The starting design is a 90-residue helical minibinder set against the strands and loops of a DUF4362 domain-containing protein from Paenibacillus.

Target sequence: MKKYILLLSLLLAVGCSNNKVNNEVQTPLDYTLEQAEKNGDIIVGPSGQRNTEKMDDFISSHNNNEKATLRIATYTDEGDAILYDLSTDEDTIYYSSDNTRDAFGGDVGIKKTTCKNIVKEEDTETTLYIIEGCKDRIGPYDSVRDIDIVLTLVK

Starting binder: MSEREELIEKLKKLLKKVDEDKNIDDEFREAMKLVYEAKSLVPSPEDFEKLYRYYRIMIIFGNQQRGGFMKEIIREAIKDAIEILEKSEQ

Predicted complex (target, then binder):
């Protein structure tokens, strides 16, 4: 029985050392679905969509000039994470994309820009979250409408 | 060359690029535009709806989940657009 007590003590110590998640903390190379869920990220991938209400909360915080942060963790068919990070402070939205884990990614790297607003657009099949007034195009977009889409949800 | 013939040639060139390239981000964006454009040129409501559905699939899935499977979907969309446009040439 001594083995189980020592293992529990080690797990608690390791857990405490891992509690430094913020925008300044480097994301692990293997950013698993389990880690994204534990961090409360919006998750989009082949298995579905999770925590999606957090985008409406982020928009509400921005509209009320309240500070907020949000991560969208998207997973490719191969299981690679592509990360989109948002933060808001006053009237500015800080937007970053990280495709460094994507085996099929082009122009691999972390890109950053600033934007003015996010608006929600719904139809019978989808909800689109359109990010507006960005200095640079760094993430998903619709080339037909020429709009930046930070999140697409299926209804 | 007609608008239809020009679009067919663009689609054929794009299909070749999709088959050649490992990363298809540029091809994906061009496919979205050309398939949507092809939709505007077809007389059949069935063909119109098929091409519109491909455009919607690209918005829904391709923006955030681009892997090898999405490359196959894009290839099929381009092939179907070419076939539909060629069929309606008379």
């Amino acid at each position: 029985m001594k083995k189980y007590i020592l293992l529990l003590s080690l797990l608690l110590a390791v857990g405490c050392s891992n509690n430094k998640v913020n925008n300044e903390v480097q994301t692990p190379l293997d950013y698993t679905l389990e880690q994204a869920e534990k961090n409360g990220d919006i998750i989009v991938g082949p298995s579905g969509q999770r925590n999606t209400e957090k985008m409406d909360d982020f928009i509400s915080s921005h509209n009320n000039n309240e500070k907020a942060t949000l991560r969208i963790a998207t997973y490719t068919d191969e299981g690679d994470a592509i990360l989109y990070d948002l933060s808001t402070d006053e009237d500015t939205i800080y937007y970053s994309s990280d495709n460094t884990r994507d085996a099929f990614g082009g122009d691999v790297g972390i890109k950053k820009t600033t934007c003015k607003n996010i608006v929600k657009e719904e139809d019978t099949e989808t909800t689109l979250y359109i990010i507006e007034g960005c200095k640079d195009r760094i993430g998903p977009y619709d080339s037909v409408r020429d709009i930046d889409i930070v999140l697409t949800l299926v209804k | 060359m007609s608008e239809r013939e020009e679009l067919i040639e663009k689609l054929k060139k794009l299909l070749k690029k999709v088959d050649e390239d490992k990363n298809i981000d540029d091809e994906f964006r061009e496919a979205m535009k050309l398939v949507y454009e092809a939709k505007s040129l077809v007389p059949s409501p069935e063909d119109f709806e098929k091409l519109y559905r491909y455009y919607r699939i690209m918005i829904i899935f391709g923006n955030q989940q681009r892997g090898g499977f999405m490359k196959e979907i894009i290839r099929e969309a381009i092939k179907d657009a070419i076939e539909i446009l060629e069929k309606s040439e008379q």

The binder's second and third helices meet the target loop running from Pro140 to Val144. The third also reaches target Asp123, Glu125 and Thr152, while the turn into the second lies against target Phe104 to Gly106. All structures and binding changes here are computed, not measured. Each variant is made from the best design so far, the incumbent, and compared with it.

The first mutation, M32Q, replaces a helix 2 methionine that rests against target Asp142 and Ser143. It is expected to lower affinity and is dropped. Gln32 hydrogen-bonds to the backbone and side chain of target Ser143, but in this setting those bonds may not repay the lost packing and the cost of stripping water from an amide.

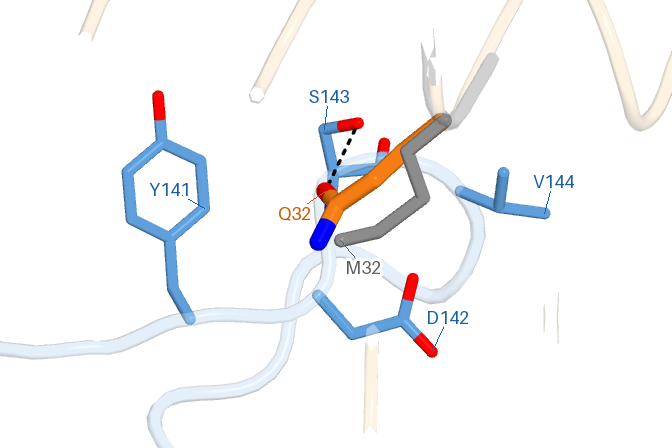
M32Q beside target Asp142 and Ser143, with the old side chain gray, the new one orange and target residues blue. These views use one predicted model apiece and draw its polar contacts as dashes; only those that persist from model to model count as bonds in the text.

K22L/M32S/I60S/N63M changes the same methionine, a loop lysine grazing target Ala103 and Phe104, and helix 3 residues Ile60 and Asn63, which touch target Thr126 and Pro140 respectively. Its predicted binding falls far short of the incumbent's. Ser60 reaches target Thr152 and Met63 lies along Pro140 to Asp142, but Leu22 and Ser32 make little or no contact. The binder shifts and loses hydrogen bonds to target Phe104 and Gly106, perhaps because the small serines no longer support its position.

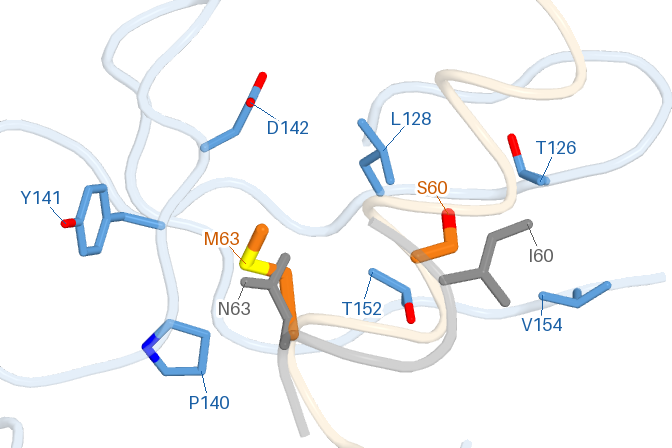
N63M and I60S near target Thr126, Pro140 to Asp142, and Thr152.

R29Y replaces a helix 2 arginine that leans on target Tyr141 and hydrogen-bonds to its backbone. Following this mutation, the binder is predicted to bind more tightly, and it becomes the incumbent. Tyr29 preserves the arginine's interactions and also settles against target Ser143, although binder Lys33 loosens there. A rigid ring plausibly covers this loop with less loss of freedom than a flexible arginine.

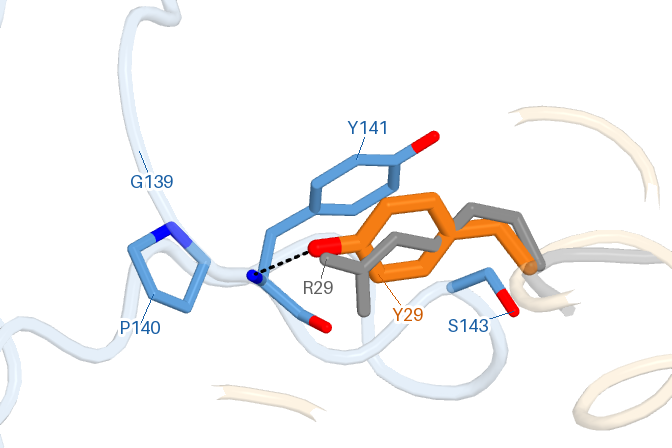
R29Y beside target Tyr141 and Ser143.

Y29R/A31V/P45A/G68Q reverses that change, alters Ala31 and Pro45, which lack steady target contacts, and replaces Gly68 in helix 4, whose backbone bonds to target Glu78. The prediction is much weaker binding. Arg29 makes much the same contacts as tyrosine, and Gln68 adds one with target Phe104. The reversal probably accounts for some of the loss, but the contacts do not explain its size.

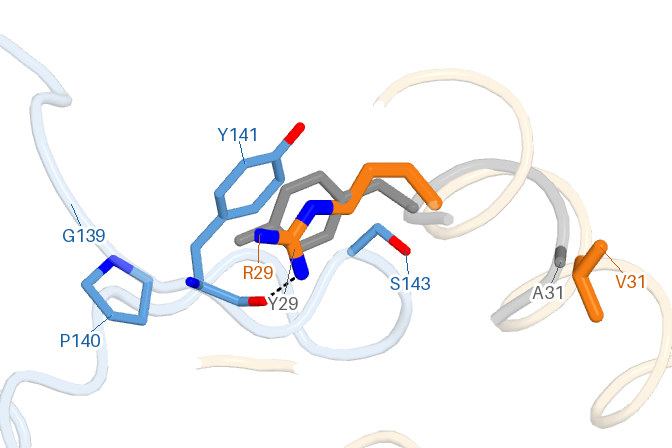
Y29R and A31V, with target Gly139 to Tyr141 and Ser143.

In R56K/N63I/Q65F/K87R, the outgoing Arg56 of helix 3 pairs with target Asp123 and Glu125 and bonds to Thr126. Binder Asn63 touches target Pro140, loop residue Gln65 skims target Gly45, Pro46 and Tyr75, and binder Lys87 has no steady contact. The mutations are expected to leave affinity about the same and are not kept. Lys56 retains only the salt bridge to target Asp123, while Ile63 adds target Ile149 and Phe65 meets target Val44 and Gly45. New nonpolar contact may offset the lost polar interactions.

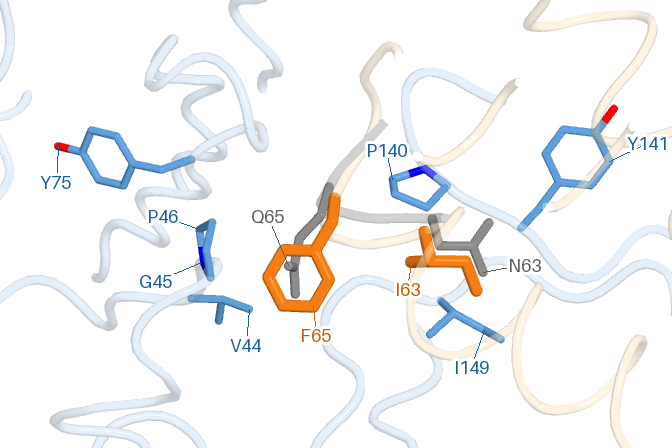
N63I and Q65F near target Val44, Gly45, Pro140 and Ile149.

Y55L/F61Y alters helix 3, where Tyr55 hydrogen-bonds to target Asp142 and lies against it and Val144, while binder Phe61 has no lasting contact. In the model, this variant greatly underperforms the incumbent. Leu55 loses touch with the target, and Tyr61 only brushes target Val154. Removing Tyr55 is the likelier cause, since leucine has neither its reach nor a hydroxyl to offer the carboxylate, though the pair does not isolate it.

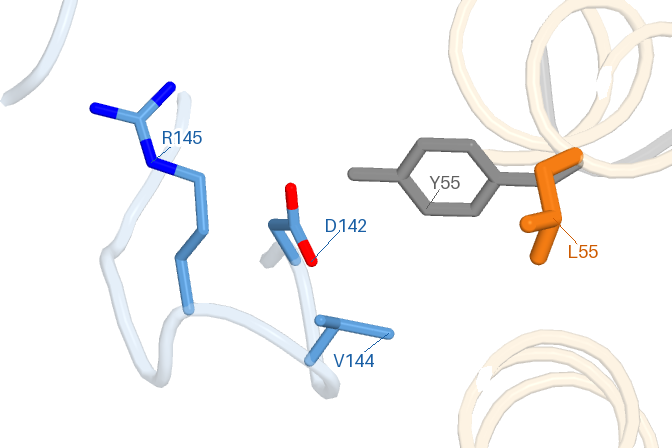
Y55L near target Asp142, Val144 and Arg145.

N23K replaces a loop asparagine that bonds to the backbone of target Phe104 and Gly105. With this change the binder is predicted to bind about as tightly as the incumbent, which stays. Lys23 lies along those residues, and binder Ile24 forms a backbone hydrogen bond with target Phe104, apparently compensating for the asparagine.

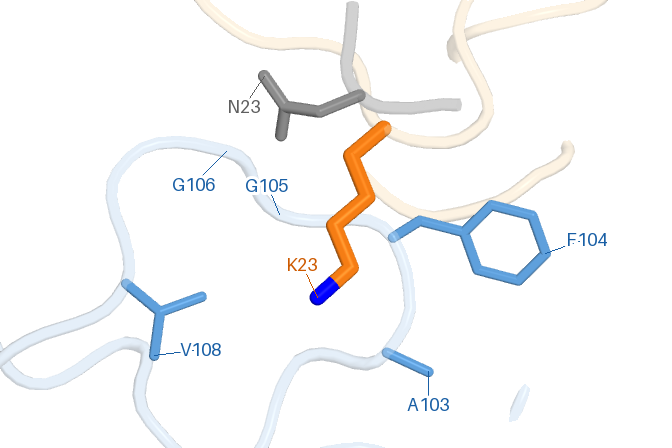
N23K beside target Ala103 to Gly106.

N23Q/K33Y/R53I/Y55N revisits binder Asn23 and Tyr55. It also replaces Lys33, at the fringe of target Ser143 and Val144, and helix 3 residue Arg53, which forms a salt bridge with target Glu125. The computed result is far poorer binding. Gln23 stays against target Phe104 to Gly106 and Tyr33 covers Ser143 and Val144, but Ile53 and Asn55 disengage, and binder Ile59 leaves target Asp142. Suspicion again falls on losing Tyr55, although the missing salt bridge may contribute.

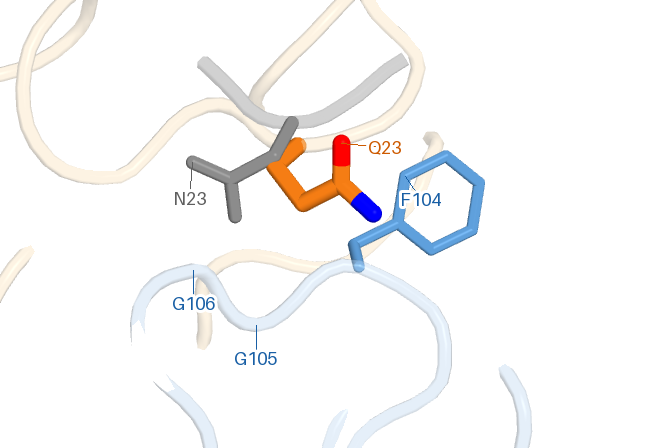
N23Q beside target Phe104, Gly105 and Gly106.

D25V/Q64Y exchanges side chains that hydrogen-bond to the target backbone, Asp25 of helix 2 at Gly106 and Gln64 of helix 3 at Thr152. The pair is expected to leave affinity essentially intact and is not adopted. Val25 makes only glancing contact, while Tyr64 rests on target Val44 and Gly45. Either those hydrogen bonds contribute little or the ring makes up for them.

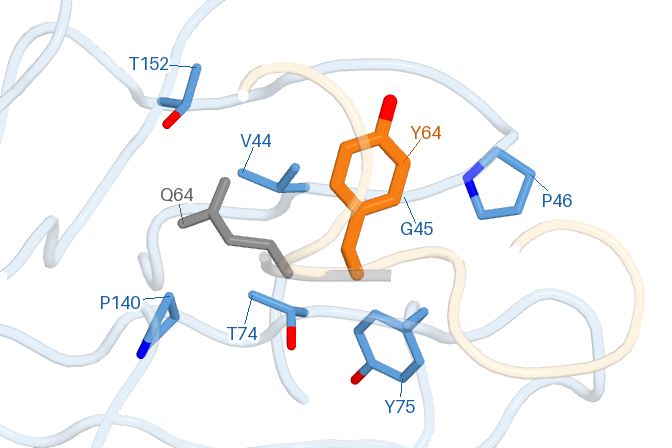
Q64Y near target Val44, Gly45 and Thr152.

M32S/R56Q/F61V/N63Q changes the methionine against target Asp142 and Ser143, the arginine paired with target Asp123 and Glu125, the unengaged Phe61 and the asparagine on target Pro140. Its modelled binding trails the incumbent's by a wide margin. Gln63 bonds to the backbone of target Val150 and touches Leu151 and Thr152, but binder Ser32 and Gln56 scarcely reach the target, and Val61 stays clear. Lost packing and charge pairing together are a reasonable explanation.

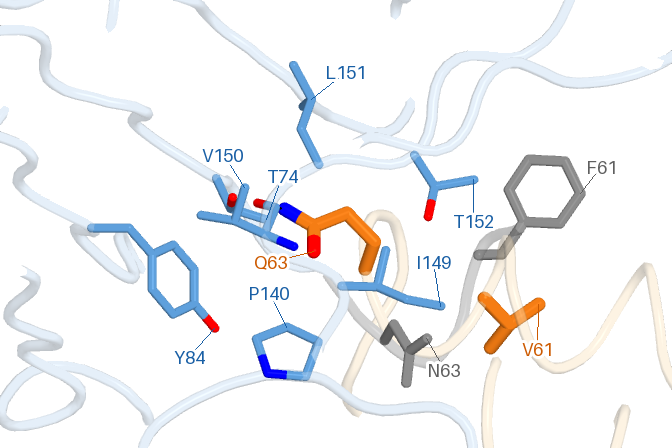
N63Q and F61V, with target Pro140 and Ile149 to Thr152.

Y29L replaces the tyrosine that covers target Tyr141 and Ser143 and bonds to the Tyr141 backbone. After this mutation, the binder is predicted to bind far less tightly. Leu29 still touches target Tyr141, but its side chain cannot hydrogen-bond, and binder Gln64 loses its bond to target Thr152. Hydrophobic bulk alone seems insufficient here.

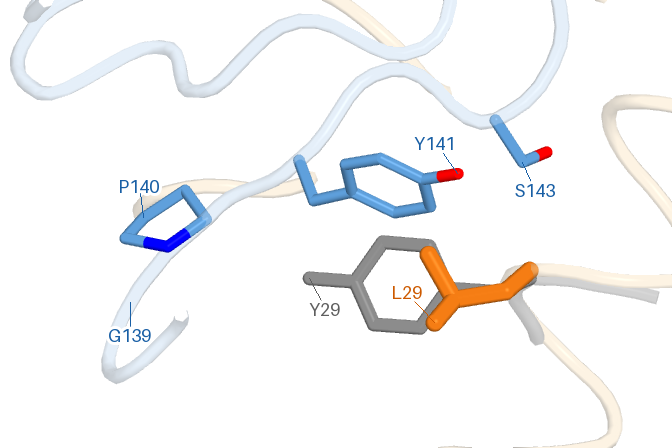
Y29L beside target Tyr141 and Ser143.

Y29N puts a small amide in place of the same ring. Predicted binding is worse, though the drop is smaller than with leucine. Asn29 both touches and hydrogen-bonds to target Tyr141. Taken together, the residues tried here suggest that a polar group helps, and that it serves best on a broad aromatic side chain.

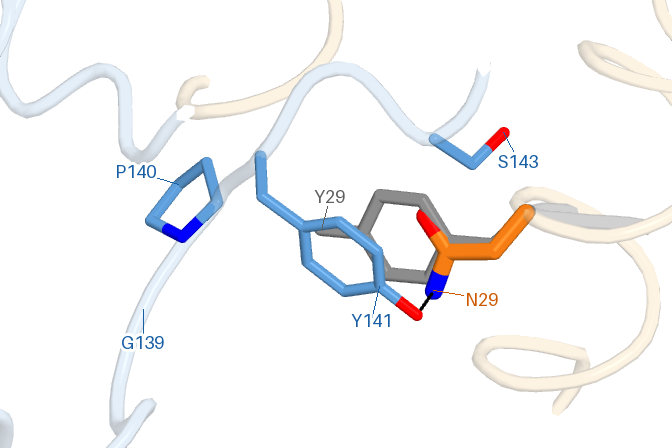
Y29N beside target Tyr141 and Ser143.

Y29L/F61M/Q64M/Q65F combines the leucine mutation with changes to the unengaged Phe61, to Gln64, which bonds to target Thr152, and to Gln65, near target Gly45. These mutations are expected to lower affinity sharply. The model finds no reliable placement for the binder, so new contacts cannot be read. Y29L was damaging alone and may explain much of the result.

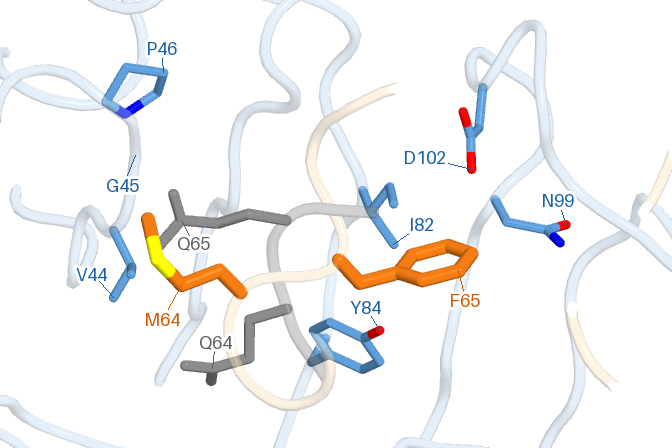
Q64M and Q65F laid onto the incumbent's pose, near target Val44 to Pro46, Ile82 and Tyr84.

N63T/Q65N shortens the asparagine on target Pro140 and the glutamine that skims target Gly45, Pro46 and Tyr75. The variant outperforms the incumbent in predicted binding and replaces it. Thr63 stays on Pro140 and hydrogen-bonds to target Thr152, while Asn65 meets target Thr76 and bonds to the backbone and side chain of Asp77. Elsewhere, binder Lys22 engages target Ala103 and Phe104, though binder Arg56 and Phe69 release target Thr126 and Asp77 respectively. The shorter polar side chains appear better matched to nearby partners, but their contributions cannot be separated.

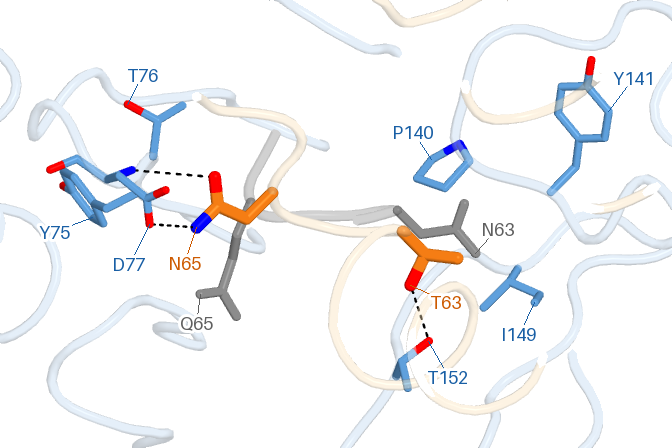
N63T and Q65N near target Thr76, Asp77, Pro140 and Thr152.

N23H/M32Q/K39A/F61A changes the asparagine on target Phe104 to Gly106 and the methionine on target Asp142 and Ser143. It also trims Lys39 of helix 2, which has no steady contact, and Phe61, now grazing target Val154. The prediction is better binding, and all the mutations are kept. His23 preserves the bond to the target Phe104 backbone, Gln32 again bonds to target Ser143, and neither alanine makes steady contact. Binder Asp25, Lys33 and Arg56 regain contacts, while Lys22 loses its hold and Tyr29 gives up its hydrogen bond to target Tyr141, so that bond seems dispensable here. M32Q was unfavorable alone in the starting design; it may suit the new surroundings or simply be outweighed by its companions.

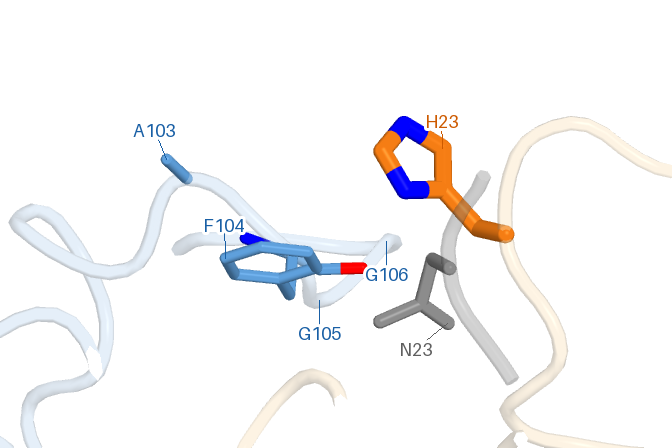
N23H beside target Ala103 to Gly106.

This incumbent, N23H/R29Y/M32Q/K39A/F61A/N63T/Q65N, is the best design overall. It is predicted to bind far better than the start, with a confidently modelled interface. In that model, binder Asn65 bonds to target Thr74 and Tyr84, and binder Arg66 forms a salt bridge with target Asp77.

Final binder: MSEREELIEKLKKLLKKVDEDKHIDDEFYEAQKLVYEAASLVPSPEDFEKLYRYYRIMIIAGTQNRGGFMKEIIREAIKDAIEILEKSEQ

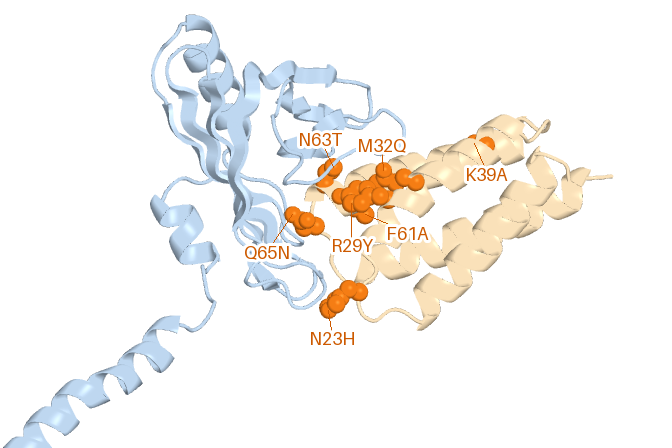
The final complex, with the target pale blue, the binder pale orange and side chains that differ from the start as orange spheres.

The predictions favor a binder that holds the target's Pro140 to Val144 loop with tyrosines, one at position 29 across Tyr141 and Ser143 and one at 55 bonded to Asp142. The evidence is firmest for 29, which was varied alone. They also favor positive side chains at binder positions 53 and 56, facing the target's acidic Asp123 and Glu125, and short polar ones at 63 and 65. Binder position 23 accepts asparagine, lysine or histidine, positions 25 and 64 tolerate a joint change, and the choice of methionine or glutamine at 32 must be judged in context. The changes to avoid are leucine or asparagine at 29 and, on the evidence of combined mutations, shrinking Tyr55 or cutting position 32 down to serine.